Side-chain replacements in a nanobody designed against a BrnT family toxin

The target was a BrnT family toxin with the sequence: MGGVALVRLPVAYKWNRTYTLRMRIEWDQRKNRANVRKHQLDFADAWKVFLRPLLVALDERSGLEFPEDRLIGIGMLDETRNVVIVFTELNEDVIRVISLRKALAHERERYQEAFRDEFGSV

The starting nanobody had the sequence: QVQLQESGGGLVQPGGSLRLSCAASGFLSRLSVLSWVRQAPGEGREWVSDIRVPRGSTFYADSVKGRFTIARDNVKNTLYLLMDSLKSDDTAVYYCARGLLILVGLPGVGPIHWGQGTQVTVSS

Computed backbone of the complex, before any changes:
């Protein structure tokens, strides 16, 4: 049994007009219930993380401990909550959420460092 | 699992042309940014060009603008870099790379998948 969110992610160029991509975000509902119990964060809200700057890296265990590429992102759930999201890309239009938790202090610091210069000028 | 493999490097004279290819295996989401990054001996990596998968928009570093062309064949899932009017300063290992376009057209801090690289040498 899985959950699904259909979202329109904003994508634009620095000097070009904005457009949106239709994406499907899905998850395993049993994993989501466990995530809510453990972390008090619901995968149904995970689409919000993709609306804000996201520092992404490939999980080094990809292709070793699991056959798919798993991506680890440090991002924002809203204006105040810094989170870590683990997800995979299932196809051209579908992302599957695996984990969502609050960022640790060192992860928040890494996020701030990565985006300080990018958002320092408007 | 995304894997990237470059080819087409070689030795060429100044003023010459070369076409690099990057075969992508696996599936690429519409959030993808495909790029060429080069590294000359003893130097850091230099972004050369990228193409944003959602609309195919292309961008170039000032050092290559007007001489290099990036293109993507969606059917073959292959990225190209056509290099014209080559100079000795273009000598480098050229890497194909993939990142994500997460917010308002900004890539998420750099590539997450890398190829092995292909050597381009421009010398007389």
């Amino acid at each position: 049994m899985g959950g699904v969110a259909l979202v329109r992610l904003p994508v634009a160029y620095k000097w070009n007009r904005t457009y949106t991509l239709r994406m499907r975000i899905e998850w395993d509902q049993r994993k989501n219930r466990a995530n809510v119990r453990k972390h008090q964060l619901d995968f149904a809200d995970a689409w919000k993380v993709f609306l804000r700057p996201l520092l992404v890296a490939l999980d080094e265990r990809s292709g070793l401990e699991f056959p798919e590429d798993r991506l680890i992102g440090i991002g924002m759930l809203d204006e105040t909550r810094n989170v870590v999201i683990v997800f995979t890309e299932l196809n051209e239009d579908v992302i599957r959420v695996i984990s969502l938790r609050k960022a640790l202090a060192h992860e928040r610091e890494r996020y701030q460092e990565a985006f300080r210069d990018e958002f320092g000028s408007v | 699992q995304v894997q990237l493999q470059e080819s087409g490097g070689g030795l060429v004279q100044p003023g010459g042309s070369l076409r690099l290819s990057c075969a992508a295996s696996g599936f690429l989401s519409r959030l993808s940014v495909l790029s060429w990054v080069r590294q000359a001996p003893g130097e850091g990596r230099e972004w050369v060009s990228d193409i944003r998968v959602p609309r195919g928009s292309t961008f170039y570093a000032d050092s290559v603008k007007g001489r290099f062309t990036i293109a993507r064949d969606n059917v073959k899932n292959t990225l190209y870099l056509l290099m014209d009017s080559l100079k000795s300063d273009d000598t480098a290992v050229y890497y194909c790379a993939r990142g994500l376009l997460i917010l308002v057209g900004l890539p998420g801090v750099g590539p997450i998948h890398w190829g092995q690289g292909t050597q381009v040498t421009v010398s007389s």

Every structure and every effect on binding described here was predicted by computation, and none was measured.

The first mutant changed isoleucine 102 to asparagine in the binder's CDR3 loop, where the isoleucine rested against target Leu54. With this replacement, the binder's hold was predicted to loosen. No reliable pose emerged, but a polar amide was probably a poor partner for the leucine. The starting design remained the incumbent, the best design so far.

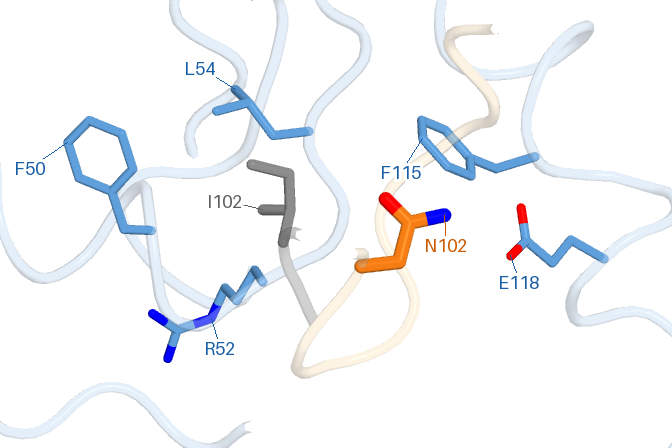
Isoleucine 102 to asparagine, with the old side chain in gray, the new one in orange, and target residues including Phe50, Leu54 and Phe115 in blue. Dashes in these pictures mark polar contacts in a single prediction; the text follows the consensus of the predictions, so the two can differ.

Next came valine 104 to serine, at a CDR3 position that only grazed target Pro10 and Ala12. Predicted affinity was maintained. The serine still brushed Ala12, and binder Leu100 gained contact with target Phe87. The valine apparently had little packing to lose, and the incumbent was kept.

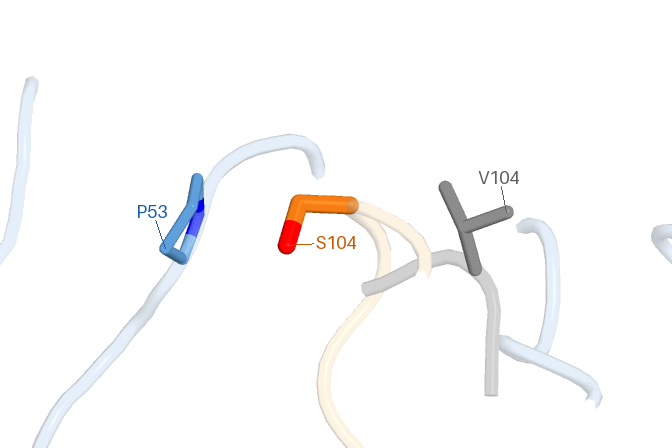
Valine 104 to serine, shown with target Pro53.

A double mutant combined leucine 28 to threonine in CDR1 with serine 57 to isoleucine in CDR2. The leucine lay at the edge of target Glu92, while the serine packed against target Tyr13 and hydrogen-bonded to it. The pair greatly reduced predicted binding and was dropped. The complex could not be modelled with confidence. Isoleucine lacks serine's hydrogen-bonding hydroxyl, which may have mattered, but the two effects could not be separated.

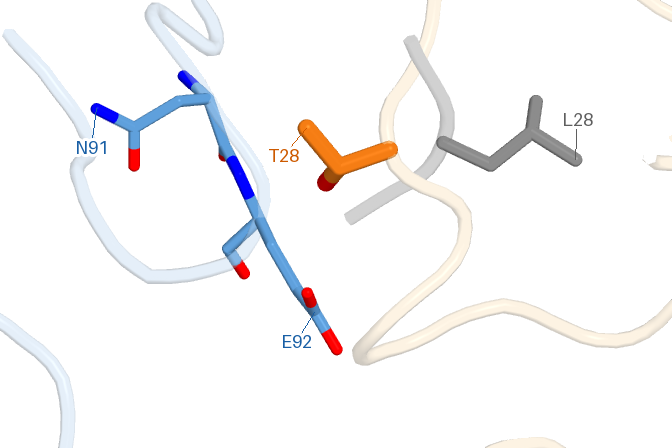
Leucine 28 to threonine, shown with target Asn91 and Glu92.

Arginine 55 to aspartate reversed the charge of a CDR2 residue lying against target Tyr19. This mutant was predicted to enhance affinity and became the incumbent. The aspartate kept the tyrosine contact. Binder Leu31 gained packing with target Met23, while binder Ser57 and Leu106 lost theirs with target Tyr13 and Phe119, respectively. These contacts did not clearly explain the gain, although a negative charge may have better suited the nearby target Arg17.

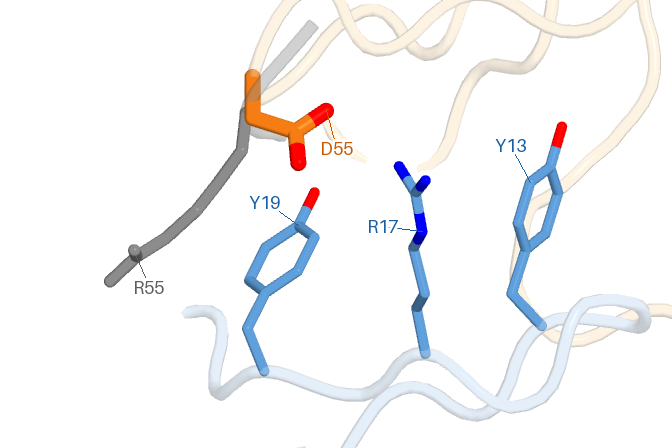
Arginine 55 to aspartate, shown with target Tyr13, Arg17 and Tyr19.

On this background, proline 54 to glutamine in CDR2 was paired with leucine 100 to glutamine in CDR3. The proline sat against target Tyr19 and Leu21, and the leucine lightly touched target Val56, Leu71 and Glu89. With both glutamines present, the modelled hold loosened sharply, and neither was retained. There was no dependable pose to inspect. Both replacements put polar groups beside largely nonpolar surfaces, so either could have been responsible.

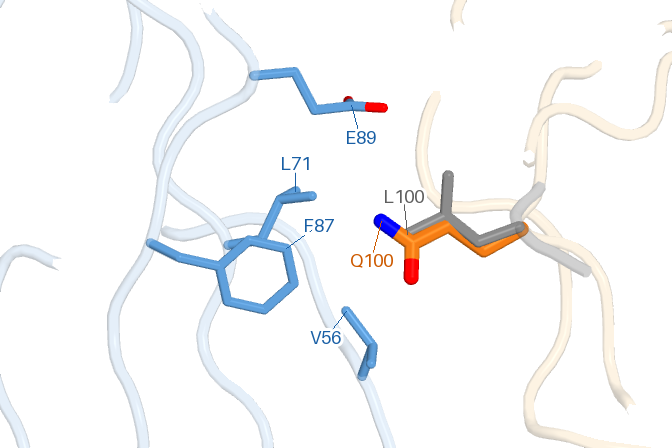
Leucine 100 to glutamine, shown with target Val56, Leu71, Phe87 and Glu89.

Leucine 31 to valine shortened a CDR1 side chain that contacted target Leu21 and Met23. Computed affinity worsened, and the incumbent stood. Valine reached only Leu21, and binder Leu106 also lost contact with target Glu118. The shorter side chain probably left this hydrophobic patch underfilled.

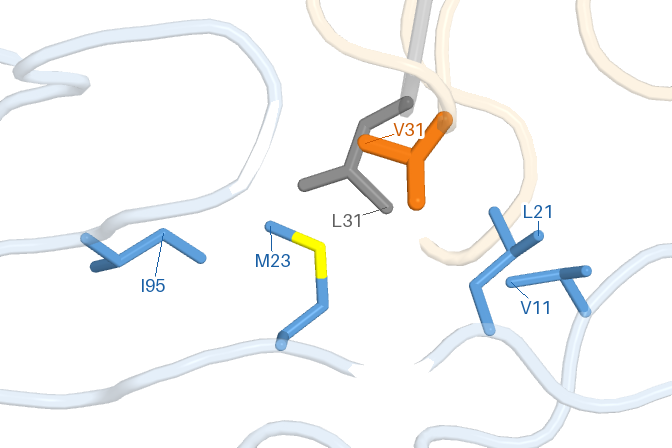
Leucine 31 to valine, shown with target Val11, Leu21, Met23 and Ile95.

Also in CDR1, serine 29 to lysine replaced a residue that hydrogen-bonded to target Glu89 and packed against both it and Glu92. The replacement reduced predicted binding relative to the incumbent and was set aside. Lysine lay against target Glu89 and Leu90 without the hydrogen bond, and the pose shifted. Binder Leu100 gained a contact, but binder Leu31, Pro54 and Ile102 parted from target Leu21, Tyr19 and Leu54, respectively. Despite its complementary charge, lysine seemed too long for the site.

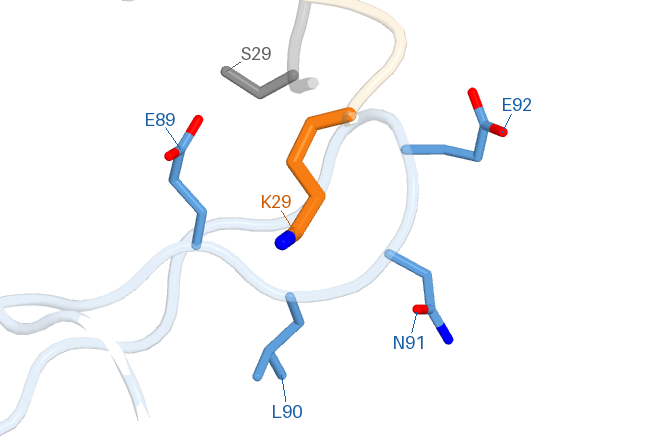
Serine 29 to lysine, shown with target Glu89, Leu90, Asn91 and Glu92.

Leucine 101 to valine was then combined with valine 104 to serine, both in CDR3. In the incumbent, Leu101 packed against target Val11, and Val104 skimmed target Pro53. The mutant was predicted to lower affinity greatly and was discarded. Its placement on the target was uncertain. Because the serine alone had been tolerated in the starting design, suspicion fell on shortening residue 101, though a joint effect remained possible.

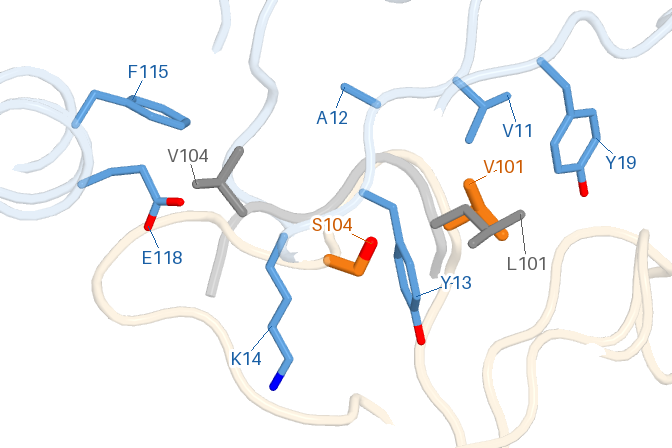
Leucine 101 to valine and valine 104 to serine, shown with target residues including Val11, Tyr13 and Tyr19.

Another CDR3 mutant joined leucine 100 to valine with leucine 101 to valine. The first leucine made glancing contact with target Val56, Leu71 and Glu89, and the second rested on target Val11. With both valines present, the hold was expected to loosen greatly, so the leucines stayed. No trustworthy pose was obtained. Shorter, beta-branched side chains may have lost reach or distorted the loop, but neither replacement was tested alone.

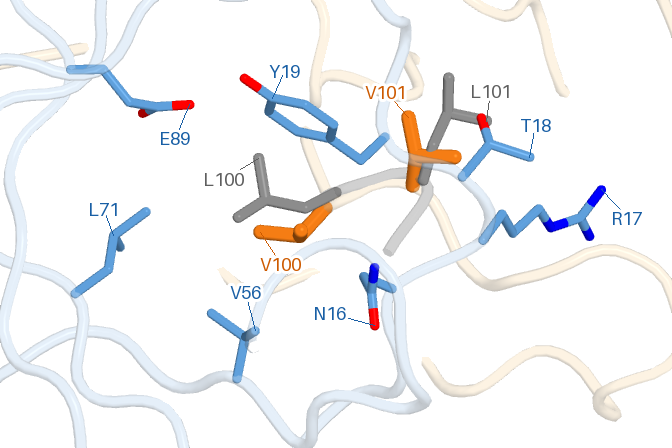
Leucines 100 and 101 to valine, shown with target residues including Tyr19, Val56, Leu71 and Glu89.

Arginine 30 to aspartate in CDR1 was tried with proline 107 to histidine in CDR3. The arginine formed a salt bridge with target Asp93 and a backbone-to-backbone hydrogen bond with target Glu92, whereas the proline had no consistent partner. Predicted affinity worsened greatly, and the pair was rejected. The binding mode was unresolved. An aspartate facing these acidic residues would plausibly be repelled, although losing the proline could also have altered CDR3.

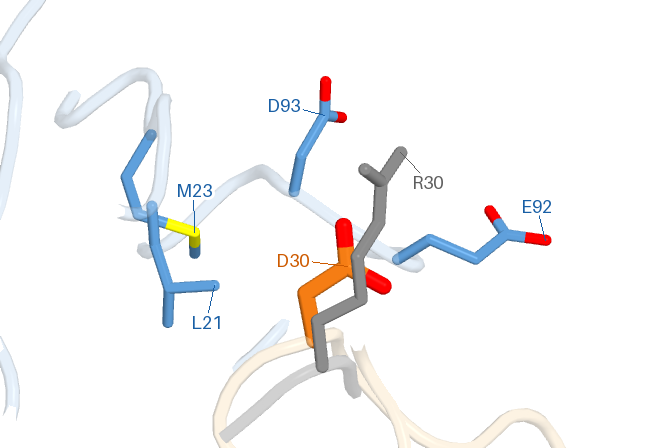
Arginine 30 to aspartate, shown with target Leu21, Met23, Glu92 and Asp93.

Leucine 28 to aspartate changed a CDR1 residue that made only slight contact with target Glu92. It cut predicted binding severely and was not kept. The mutant had no convincing pose, and so small a contact did not explain so large a loss. Repulsion from the target's acidic loop or a change in CDR1 shape may have contributed.

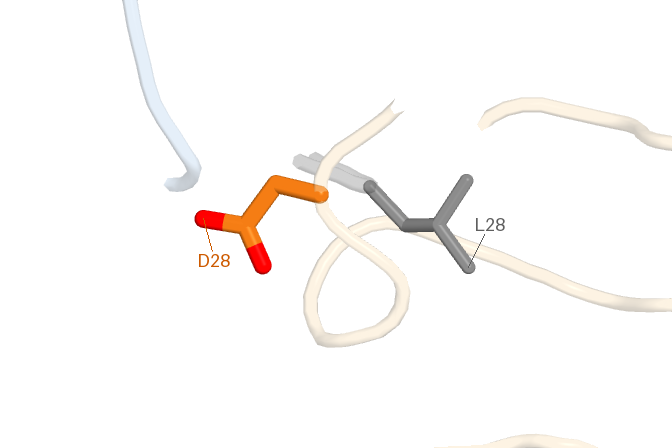
Leucine 28 to aspartate, with no target residue near enough to be drawn.

Leucine 31 to tryptophan in CDR1 came with leucine 103 to serine in CDR3. Leu31 contacted target Leu21 and Met23, while Leu103 scarcely reached target Leu54. The mutant was predicted to enhance affinity and became the incumbent, with Asp55 retained. Tryptophan spread over target Met23, Asp93, Val94 and Ile95 and hydrogen-bonded to target Glu89, and the serine hydrogen-bonded to the backbone of target Leu54. Binder Asp55 gained a salt bridge with target Arg17, while binder Ser29 and Leu101 lost packing with target Glu89 and Val11, respectively. Fuller packing and the new hydrogen bonds probably helped, but neither replacement could be credited alone.

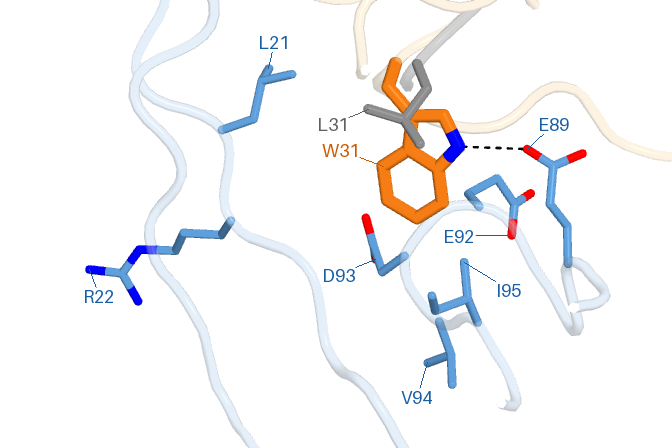
Leucine 31 to tryptophan, shown with target residues including Glu89, Asp93, Val94 and Ile95.

Leucine 100 to asparagine altered the CDR3 residue that still lay loosely against target Val56, Leu71 and Glu89. With asparagine present, the predicted hold loosened greatly, and the incumbent was unchanged. No pose could be assigned reliably. The leucine's nonpolar bulk may have shielded this surface or supported the loop, an inference consistent with the earlier glutamine and valine double mutants.

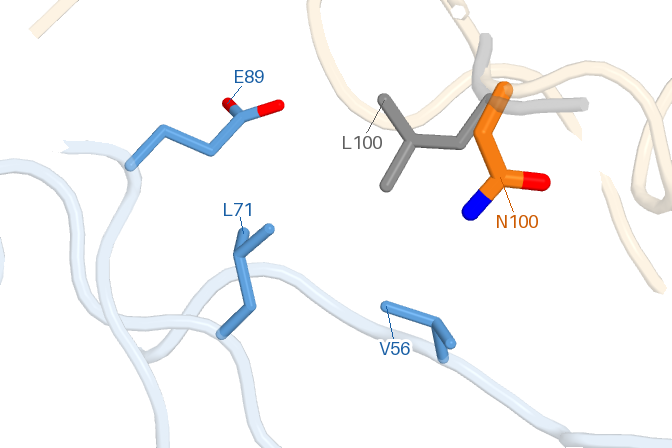
Leucine 100 to asparagine, shown with target Val56, Leu71 and Glu89.

Arginine 52 to proline removed a CDR2 side chain that packed against target Tyr13 and Tyr19 and hydrogen-bonded to the latter. Computed affinity improved, and this mutant became the incumbent. Proline rested against target Trp15. Binder Gln1 gained contact with target Glu68, and binder Arg30 added packing and a salt bridge with target Glu92. Proline rings often stack well on aromatic rings, which may have outweighed the lost hydrogen bond.

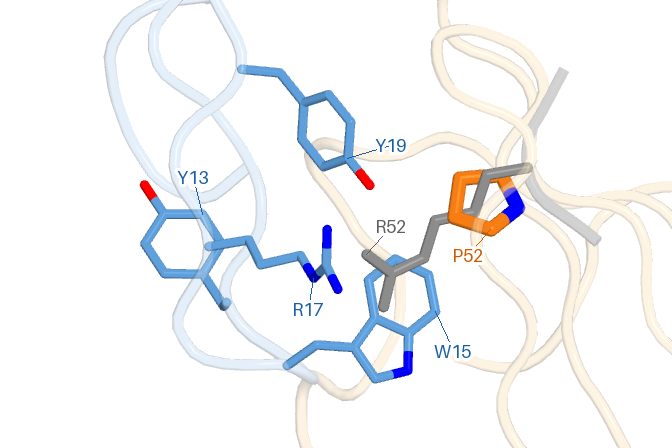
Arginine 52 to proline, shown with target Tyr13, Trp15, Arg17 and Tyr19.

Isoleucine 102 to leucine moved the branch point of the CDR3 side chain lying on target Leu54. It did essentially nothing to predicted binding and was not adopted. Leucine contacted target Leu9, Pro10, Phe50 and Leu54 and made a backbone-to-backbone hydrogen bond with Leu54, but binder Arg30 lost its salt bridge with target Glu92. Taken with the asparagine result, this suggested that hydrophobicity mattered more here than exact shape.

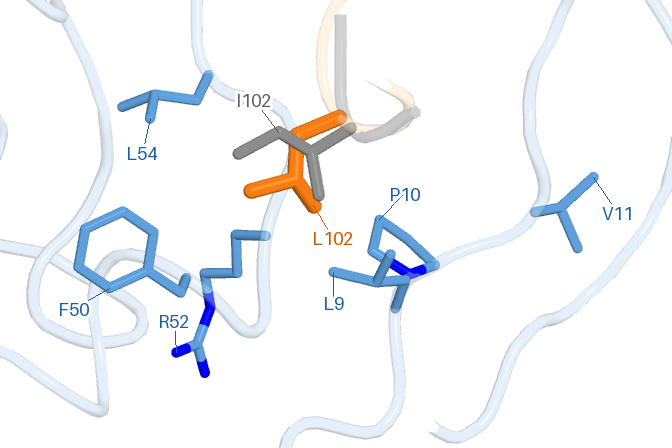
Isoleucine 102 to leucine, shown with target residues including Leu9, Pro10, Phe50 and Leu54.

The best design overall carried Trp31, Pro52, Asp55 and Ser103 and was predicted to bind far better than the start. Its sequence was: QVQLQESGGGLVQPGGSLRLSCAASGFLSRWSVLSWVRQAPGEGREWVSDIPVPDGSTFYADSVKGRFTIARDNVKNTLYLLMDSLKSDDTAVYYCARGLLISVGLPGVGPIHWGQGTQVTVSS

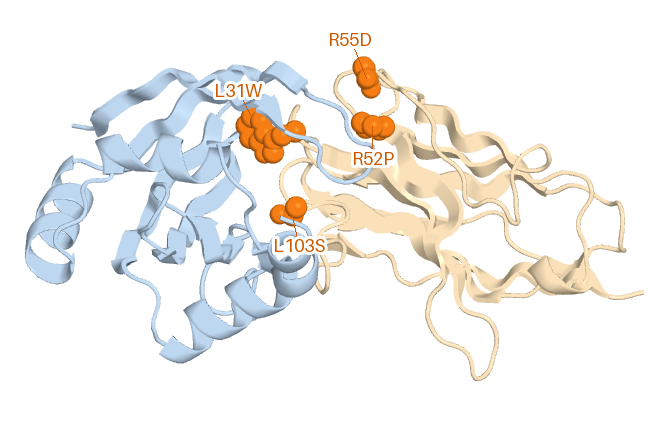
The final complex, with the target in pale blue, the binder in pale orange and the side chains that differ from the start as orange spheres.

Against this target, the predictions favored a CDR1 that complemented the acidic stretch from target Glu89 to Asp93. That meant a small hydrogen-bonding residue at binder position 29, a positive charge at 30 and a large hydrophobic side chain at 31. In CDR2 they favored proline at 52 against target Trp15, proline at 54 against target Tyr19 and Leu21, and aspartate at 55 beside target Arg17. In CDR3 they favored leucines at 100 and 101, isoleucine or leucine at 102 against target Leu54, and serine at 103 to reach that residue's backbone. The evidence for positions 30, 54, 101 and 103, and for tryptophan at 31, came only from double mutants.

The predictions disfavored aspartate at binder position 28, lysine at 29, a shortened side chain at 31 and polar amides at 100 or 102. They also favored keeping Leu28 and Leu100, although both had touched the target only lightly.